Engineer: The target is a trafficking protein particle complex subunit: MPINAYFVIVAKDCPIYELEISTSKRTDQSQLKQFVLHASLDVVEELQWTTNNLYLKSIDKFNEFNIYGFVTAGNVRFLLLFENDKKNDDTIKNFFSDVFELYIKIQMNPFYELYSPITSQDFDNRVKQLANKYIT

The starting nanobody, numbered sequentially, is: EVQLVESGGGLVQAGGSLRLSCAASGSIEGRGAMRWYRQAPGKQRELVASIRRSGSTYYVDSVKGRFTISRDNAENTLYLQMNSLKPEDTAVYYCWDRNARNINEFYWGQGTQVTVSS

The two are predicted to dock like this:
Amino acid sequence: MPINAYFVIVAKDCPIYELEISTSKRTDQSQLKQFVLHASLDVVEELQWTTNNLYLKSIDKFNEFNIYGFVTAGNVRFLLLFENDKKNDDTIKNFFSDVFELYIKIQMNPFYELYSPITSQDFDNRVKQLANKYIT
Amino acid sequence: EVQLVESGGGLVQAGGSLRLSCAASGSIEGRGAMRWYRQAPGKQRELVASIRRSGSTYYVDSVKGRFTISRDNAENTLYLQMNSLKPEDTAVYYCWDRNARNINEFYWGQGTQVTVSS
């Protein structure tokens, strides 16, 4: 069955990393991206912040899509959107946890400006490997 | 528990206008985003518009410029002003609200029928 998914990391209400995860061709995702960003801000307005990282489970459903969330203590959002999703929560939680570990290494780099776009090719390659492991 | 009651639907000619209302009951503290969805016969339910507590809005492309979502936070009431209606807008319209204390829970209204004749 085809897998169509979209992963984004959002900081300061802006995407800092995006990845399309698809086993088939996709053409137009502009409306989808705009809704994912809106949904991210929606969740921020409704959360009381904690000092702990938090897997949010499914935070939104719209048409055929289900959006899962994870938030860091620094208010960085990890969002994963699936079309026709049948993945269990443990798989998604593990994906987020592993990507978060990669993000922490980016954040610890003294040359990385906090909350700026992530341009590291190594990060991108490793996230793609995690997507293949957990999502495709 | 939150209850959502839609009103304002009906039969209207193409080019006409309708205003939908959704009265929300329950706790008034921290009420979050509210939305309108619609479902045409034989089709899946689709998002129409969303408004956050801050007043920020989102519209699907097919209704931009014609529909306006708004809310009255004091009365916990959601509105959808629909102008320049087209036969394609014919659907049951549903109000949606997110539980502010449990972000994974949502509430749906029973729906109100909008029929646009040519």

Analyst: All structures and changes in binding here are computed, not measured.

Engineer: Would a p.Ser50Arg/p.Arg52Asn/p.Phe106Lys variant beat the starting design?

Analyst: Probably not; it is predicted to fall far short. In CDR2, Ser50 hydrogen-bonds to target His38, and Arg52 forms a salt bridge with target Glu45. CDR3's Phe106 only grazes the target. The variant has no reliable pose, and no single substitution can be blamed.

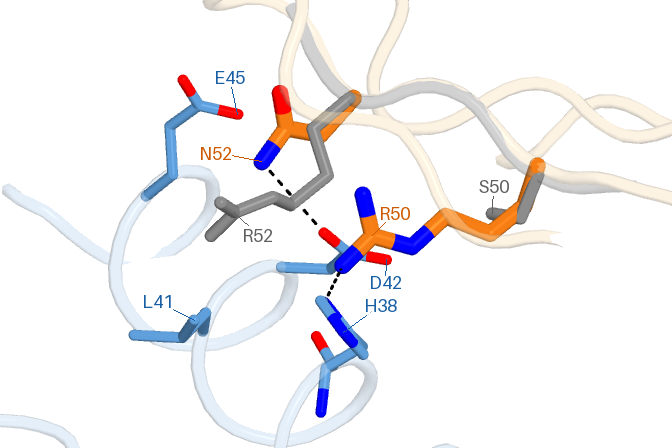
Binder p.Ser50Arg/p.Arg52Asn near target His38, Leu41, Asp42 and Glu45, with old side chains gray, new ones orange and target residues blue. Dashes in these pictures mark polar contacts in a single prediction; only those that persist from model to model count as bonds in the text.

Engineer: Is binding lost with p.Arg52Leu/p.Trp96Asn/p.Arg98Leu?

Analyst: Yes, predicted binding declines sharply. Trp96 makes little contact, but Arg98, also in CDR3, pairs with target Asp42 and Asp60. Replacing both arginines with leucine plausibly leaves this acidic surface short of partners.

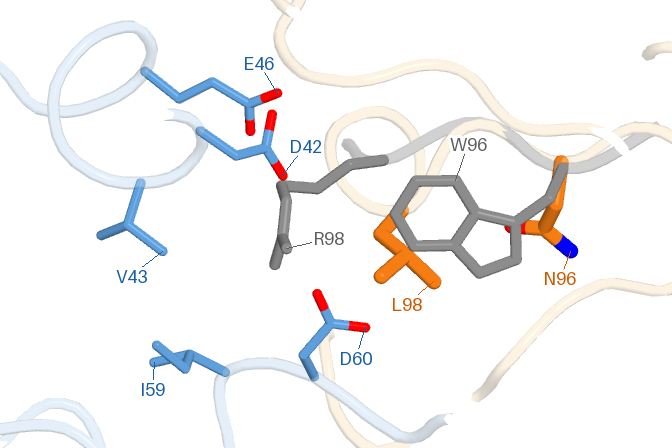
Binder p.Trp96Asn/p.Arg98Leu, overlaid on the earlier pose, near target Asp42 and Asp60.

Engineer: Is the interaction likely to be reinforced by p.Tyr58Gly in CDR2?

Analyst: No, likely undermined severely. Tyr58 rests against Gln34, Phe35 and His38 on a target helix and hydrogen-bonds to the backbone of target Gln31. Glycine has no side chain to cover that patch.

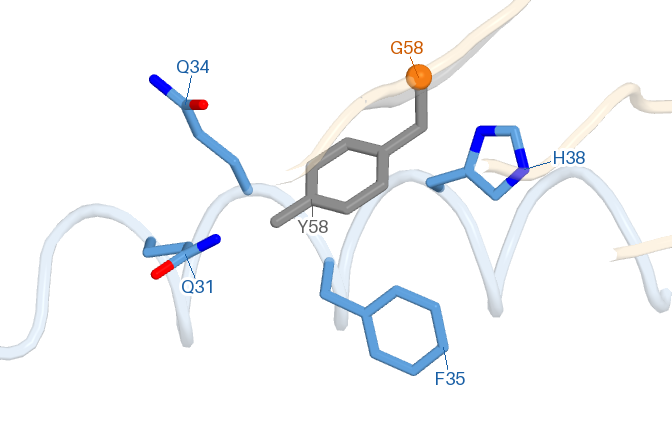
Binder p.Tyr58Gly, overlaid on the earlier pose, near target Gln34, Phe35 and His38.

Engineer: Can you tell me whether p.Asn104Leu in CDR3 damages the interface?

Analyst: Yes, predicted binding suffers. Asn104 hydrogen-bonds to the target backbone at Leu56 and Ser58. Leucine's side chain cannot do that, which may explain the loss.

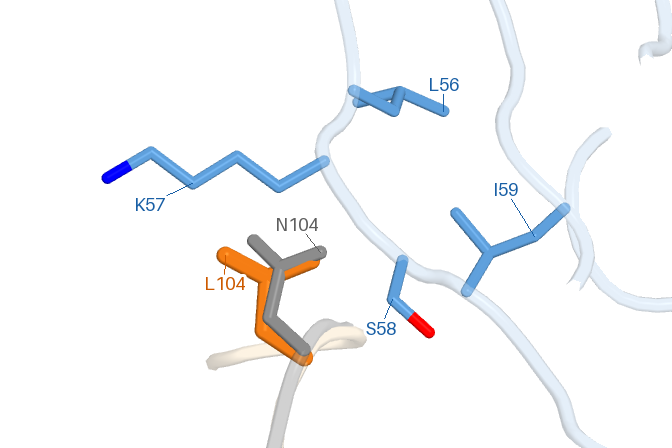
Binder p.Asn104Leu near target Leu56 and Ser58.

Engineer: With p.Ile103Pro/p.Glu105Asp/p.Phe106Tyr in CDR3, would the complex be more or less stable?

Analyst: Less stable, in the prediction. Ile103 lies against target Glu46, Leu47 and Leu56, while the other two contribute little contact. Proline might distort the loop, though its effect isn't isolated.

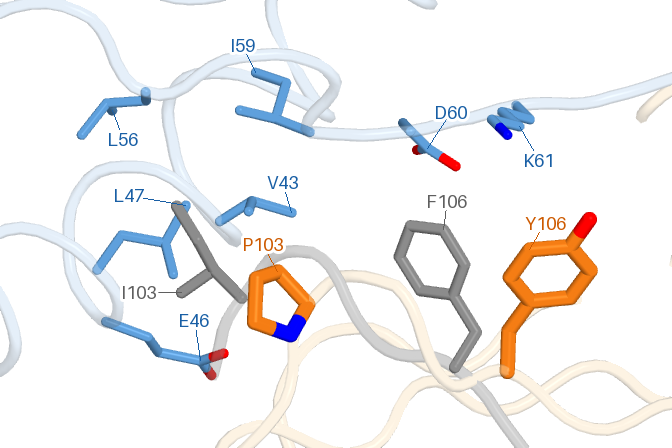
Binder p.Ile103Pro/p.Phe106Tyr near target Leu47, Leu56 and Ile59.

Engineer: Would p.Gly32Thr/p.Tyr58Asp outperform the best design so far?

Analyst: Probably not; its predicted binding is far weaker. Gly32 in CDR1 only brushes target Glu46. Aspartate at 58 would set a short, charged group by target Phe35, plausibly a poor replacement for the ring.

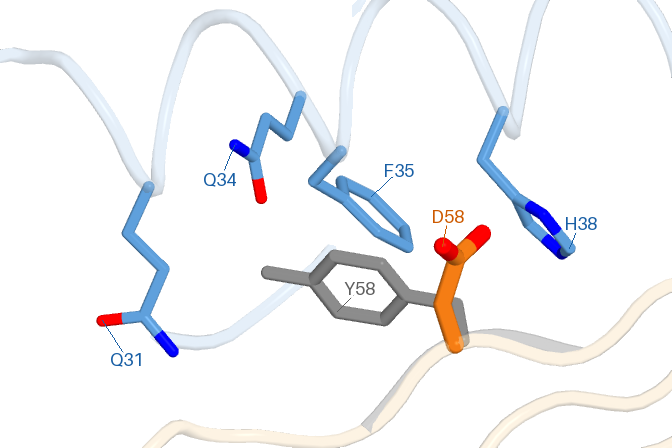
Binder p.Gly32Thr/p.Tyr58Asp is represented by position 58, overlaid on the earlier pose, near target Gln34, Phe35 and His38.

Engineer: Does p.Ser50Ile/p.Ser54Asn/p.Tyr58His in CDR2 cost binding?

Analyst: Yes, a great deal, as modelled. Isoleucine cannot keep Ser50's hydrogen bond to target His38, and histidine is more polar than Tyr58. Ser54's bond to target Glu45 is also at stake, so the cause is unresolved.

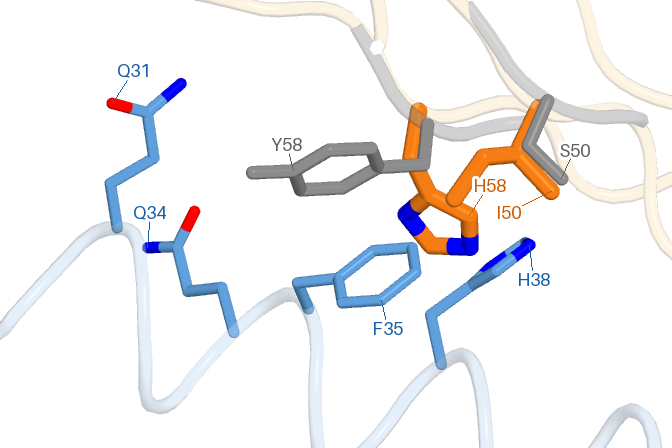
Binder p.Ser50Ile/p.Tyr58His, overlaid on the earlier pose, near target Phe35 and His38.

Engineer: Is p.Ser54Asp/p.Ser56Glu/p.Tyr58Leu in CDR2 likely to strengthen the interaction?

Analyst: Yes, it is predicted to, and this becomes the best design so far. Leu58 loses the bond to target Gln31 but still covers Gln34, Phe35 and His38, suggesting that hydrophobic packing matters more than the hydroxyl. Asp54 gives up target Glu45, and Glu56, like the serine, only skims target His38.

The pose also shifts. Binder Arg35 and Arg52 lose salt bridges to target Asp42 and Glu45 respectively, while binder Ala33 gains a backbone hydrogen bond to Asp42, and binder Ala100 and Arg101 settle against target Glu46. No substitution earns the credit alone.

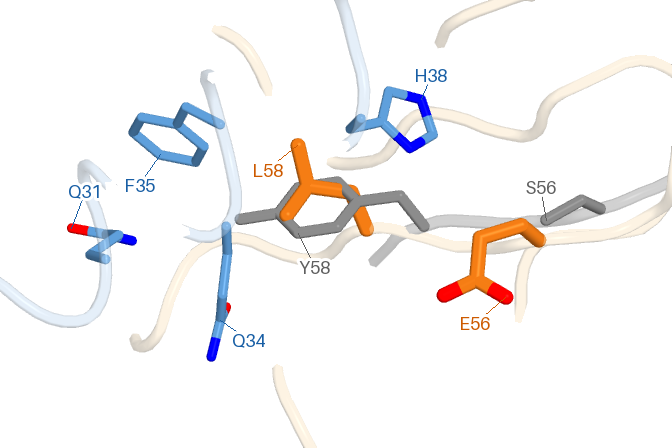
Binder p.Ser56Glu/p.Tyr58Leu near target Gln34, Phe35 and His38.

Engineer: Does p.Glu56Phe harm the interface?

Analyst: No, predicted binding holds about level. Phenylalanine reaches target Leu41, where glutamate only skimmed His38, but that hydrophobic contact brings no clear gain. Glu56 stays.

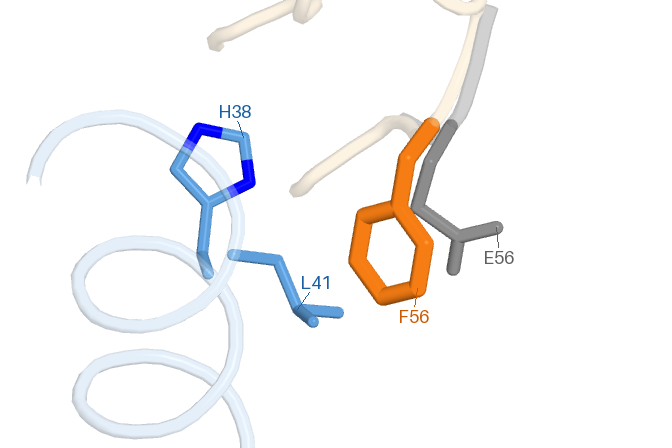
Binder p.Glu56Phe near target His38 and Leu41.

Engineer: If p.Ile51Leu went into CDR2, how stable would the complex be?

Analyst: About equally stable, as computed. Either residue hardly meets target His38. Binder Arg98 gains a salt bridge to target Asp42, while binder Arg52 loses contact with Asp42 and Arg101 with target Glu46, perhaps cancelling out. Ile51 stays.

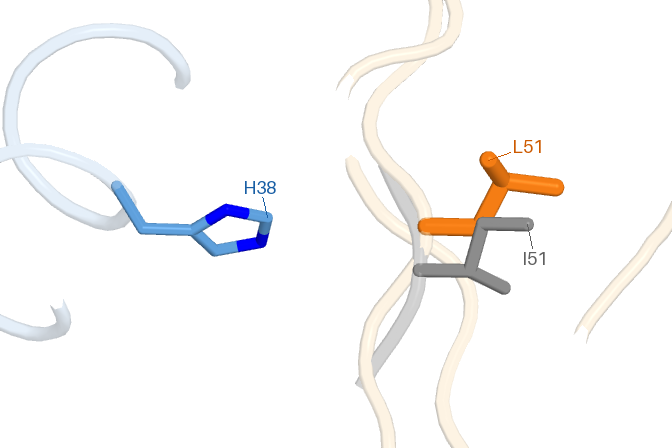
Binder p.Ile51Leu near target His38.

Engineer: Would a p.Ser50Gln variant beat the best design so far?

Analyst: Probably not; the prediction puts it far behind. Ser50 both touches and hydrogen-bonds to target His38. Glutamine can hydrogen-bond too, so the likely problem is size, consistent with the earlier arginine and isoleucine variants.

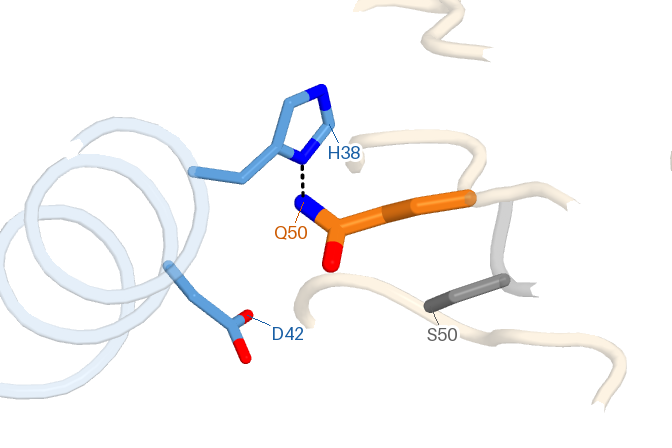
Binder p.Ser50Gln near target His38 and Asp42.

Engineer: Is binding lost with p.Arg52Lys?

Analyst: Yes, predicted binding drops steeply. Arg52 now lies against target His38, Leu41 and Asp42 without a salt bridge. Keeping the positive charge is evidently not enough, though the contacts don't explain so large a loss.

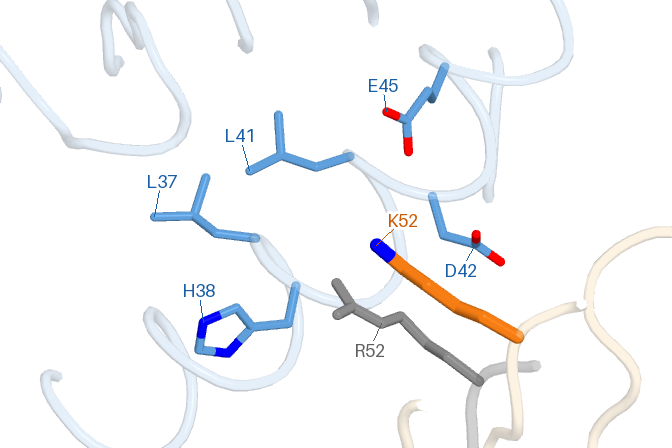
Binder p.Arg52Lys near target His38, Leu41 and Asp42.

Engineer: Is the interaction likely to be reinforced by p.Leu58Phe/p.Arg98Met?

Analyst: No, it is predicted to be badly undermined. Methionine cannot reproduce Arg98's salt bridge to target Asp60 or its side-chain hydrogen bonding near Ile59. Phenylalanine resembles the original Tyr58, so I suspect the lost arginine, without proof.

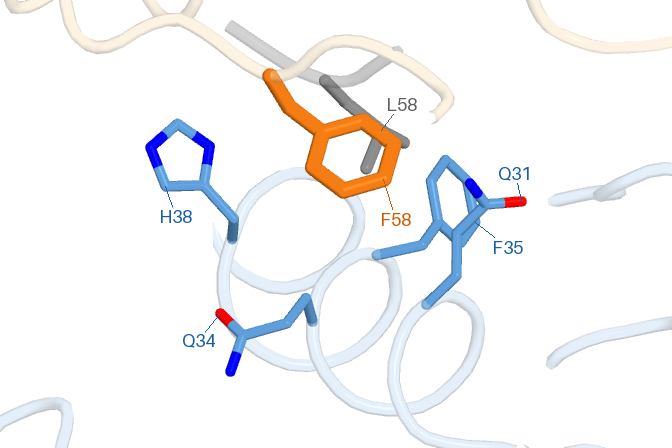
Binder p.Leu58Phe near target Gln34, Phe35 and His38.

Engineer: Can you tell whether p.Arg98His/p.Ile103Phe damages the interface?

Analyst: Yes, binding likely suffers heavily. Histidine is shorter than arginine and mostly uncharged, a poor partner for target Asp60. Phenylalanine may also crowd target Ile59, which binder Ile103 now touches.

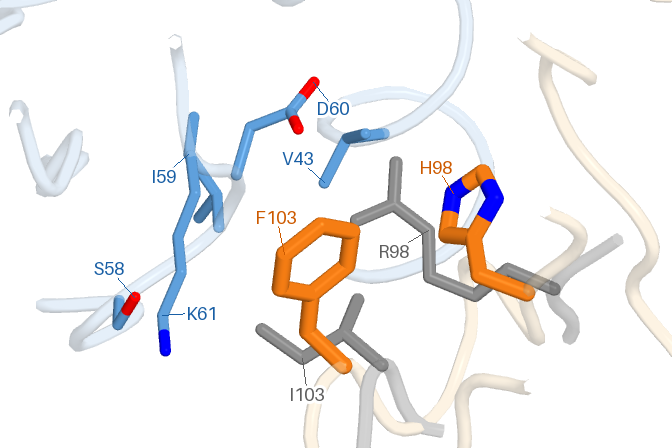
Binder p.Arg98His/p.Ile103Phe near target Val43, Ile59 and Asp60.

Engineer: Would p.Arg101Ile/p.Ile103Gly in CDR3 make the complex more or less stable?

Analyst: Much less stable, by prediction. Arg101 pairs with target Glu46 and leans on Thr50, while Ile103 covers target Ile59. Removing the charge and the hydrophobic side chain together probably loosens the loop's hold.

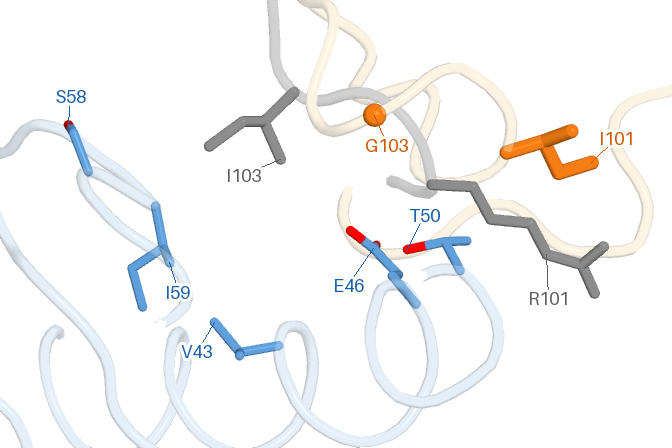
Binder p.Arg101Ile/p.Ile103Gly near target Glu46, Thr50 and Ile59.

Engineer: Would p.Gly30Val/p.Arg52Val bind better than the best design so far?

Analyst: Most likely, yes; predicted binding improves, and both carry forward. In CDR1, Val30 rests on target Glu46, which glycine hardly reached. Val52 keeps contact with target His38 and Asp42, binder Glu56 takes over target Leu41, and binder Arg98 adds a salt bridge to Asp42. Position 52 apparently needs no charge in this design, though the valines' contributions can't be separated.

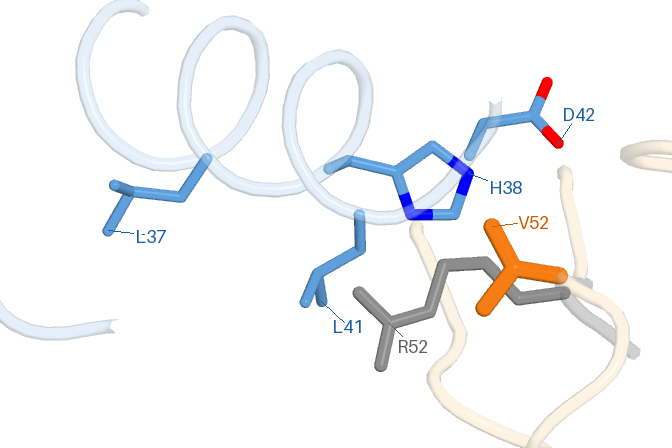
Binder p.Arg52Val near target His38, Leu41 and Asp42.

Engineer: Does binding decline with p.Arg35His/p.Arg98Lys/p.Asn102Trp?

Analyst: Yes, steeply, as modelled. CDR1's Arg35 pairs with target Asp60, and Arg98 spans target Asp42 and Asp60. Histidine largely drops the charge, and lysine lacks arginine's broad, forked tip. Tryptophan also adds bulk where Asn102 only grazes target Leu47, so the blame is uncertain.

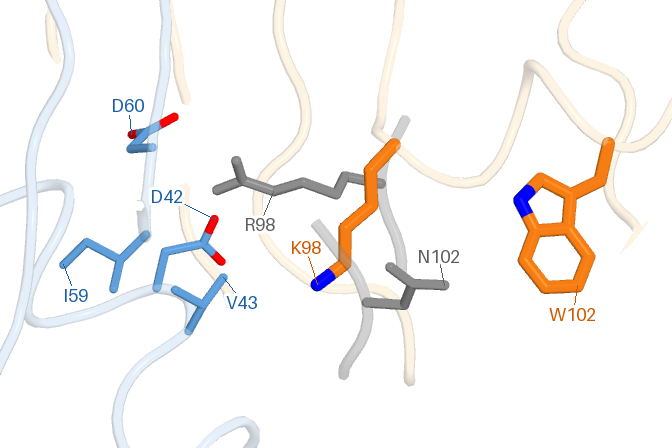
Binder p.Arg98Lys/p.Asn102Trp, overlaid on the earlier pose, near target Asp42 and Asp60.

Engineer: Is p.Ile103Val likely to reinforce the interaction?

Analyst: Yes, the predicted interaction is stronger, and it is kept. Ile103 now touches target Val43, Leu47, Ser58 and Ile59. Valine drops Ser58 but keeps the hydrophobic partners. It may fit more comfortably, though the contacts alone don't explain the gain.

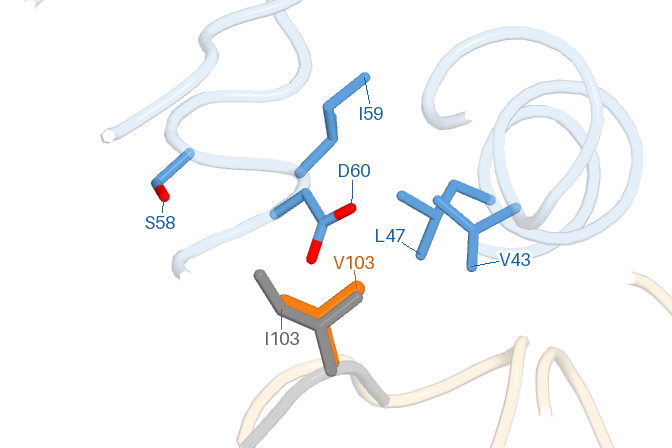
Binder p.Ile103Val near target Val43, Leu47, Ser58 and Ile59.

Engineer: Which design comes out best overall?

Analyst: The one carrying p.Gly30Val/p.Arg52Val/p.Ser54Asp/p.Ser56Glu/p.Tyr58Leu/p.Ile103Val, which has a confidently modelled interface and is predicted to bind far better than the start: EVQLVESGGGLVQAGGSLRLSCAASGSIEVRGAMRWYRQAPGKQRELVASIVRDGETLYVDSVKGRFTISRDNAENTLYLQMNSLKPEDTAVYYCWDRNARNVNEFYWGQGTQVTVSS

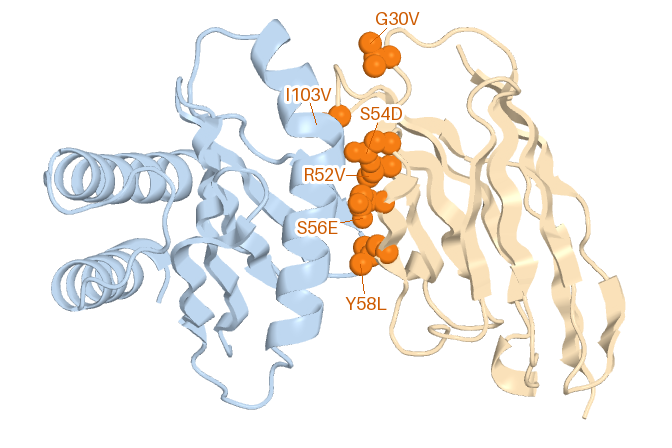
The whole final complex, with the target pale blue, the binder pale orange and the substituted side chains as orange spheres.

Engineer: What does this target want from a binder?

Analyst: The predictions favor arginines at binder positions 35, 98 and 101, facing the target's acidic Asp42, Glu46 and Asp60. Every round that replaces Arg98 fares far worse, though always with other substitutions present.

They also favor a small serine at binder 50 to hydrogen-bond with target His38, and modest hydrophobic side chains around it: leucine at 58 over target Phe35, and valine at 52, introduced alongside Val30. At binder 103, valine suits target Val43, Leu47 and Ile59. Positions 51 and 56 tolerate the substitutions tried.

The predictions argue against removing those arginines, enlarging Ser50, putting lysine at 52, stripping the side chain from 58 or, at least in the starting pose, making Asn104 hydrophobic.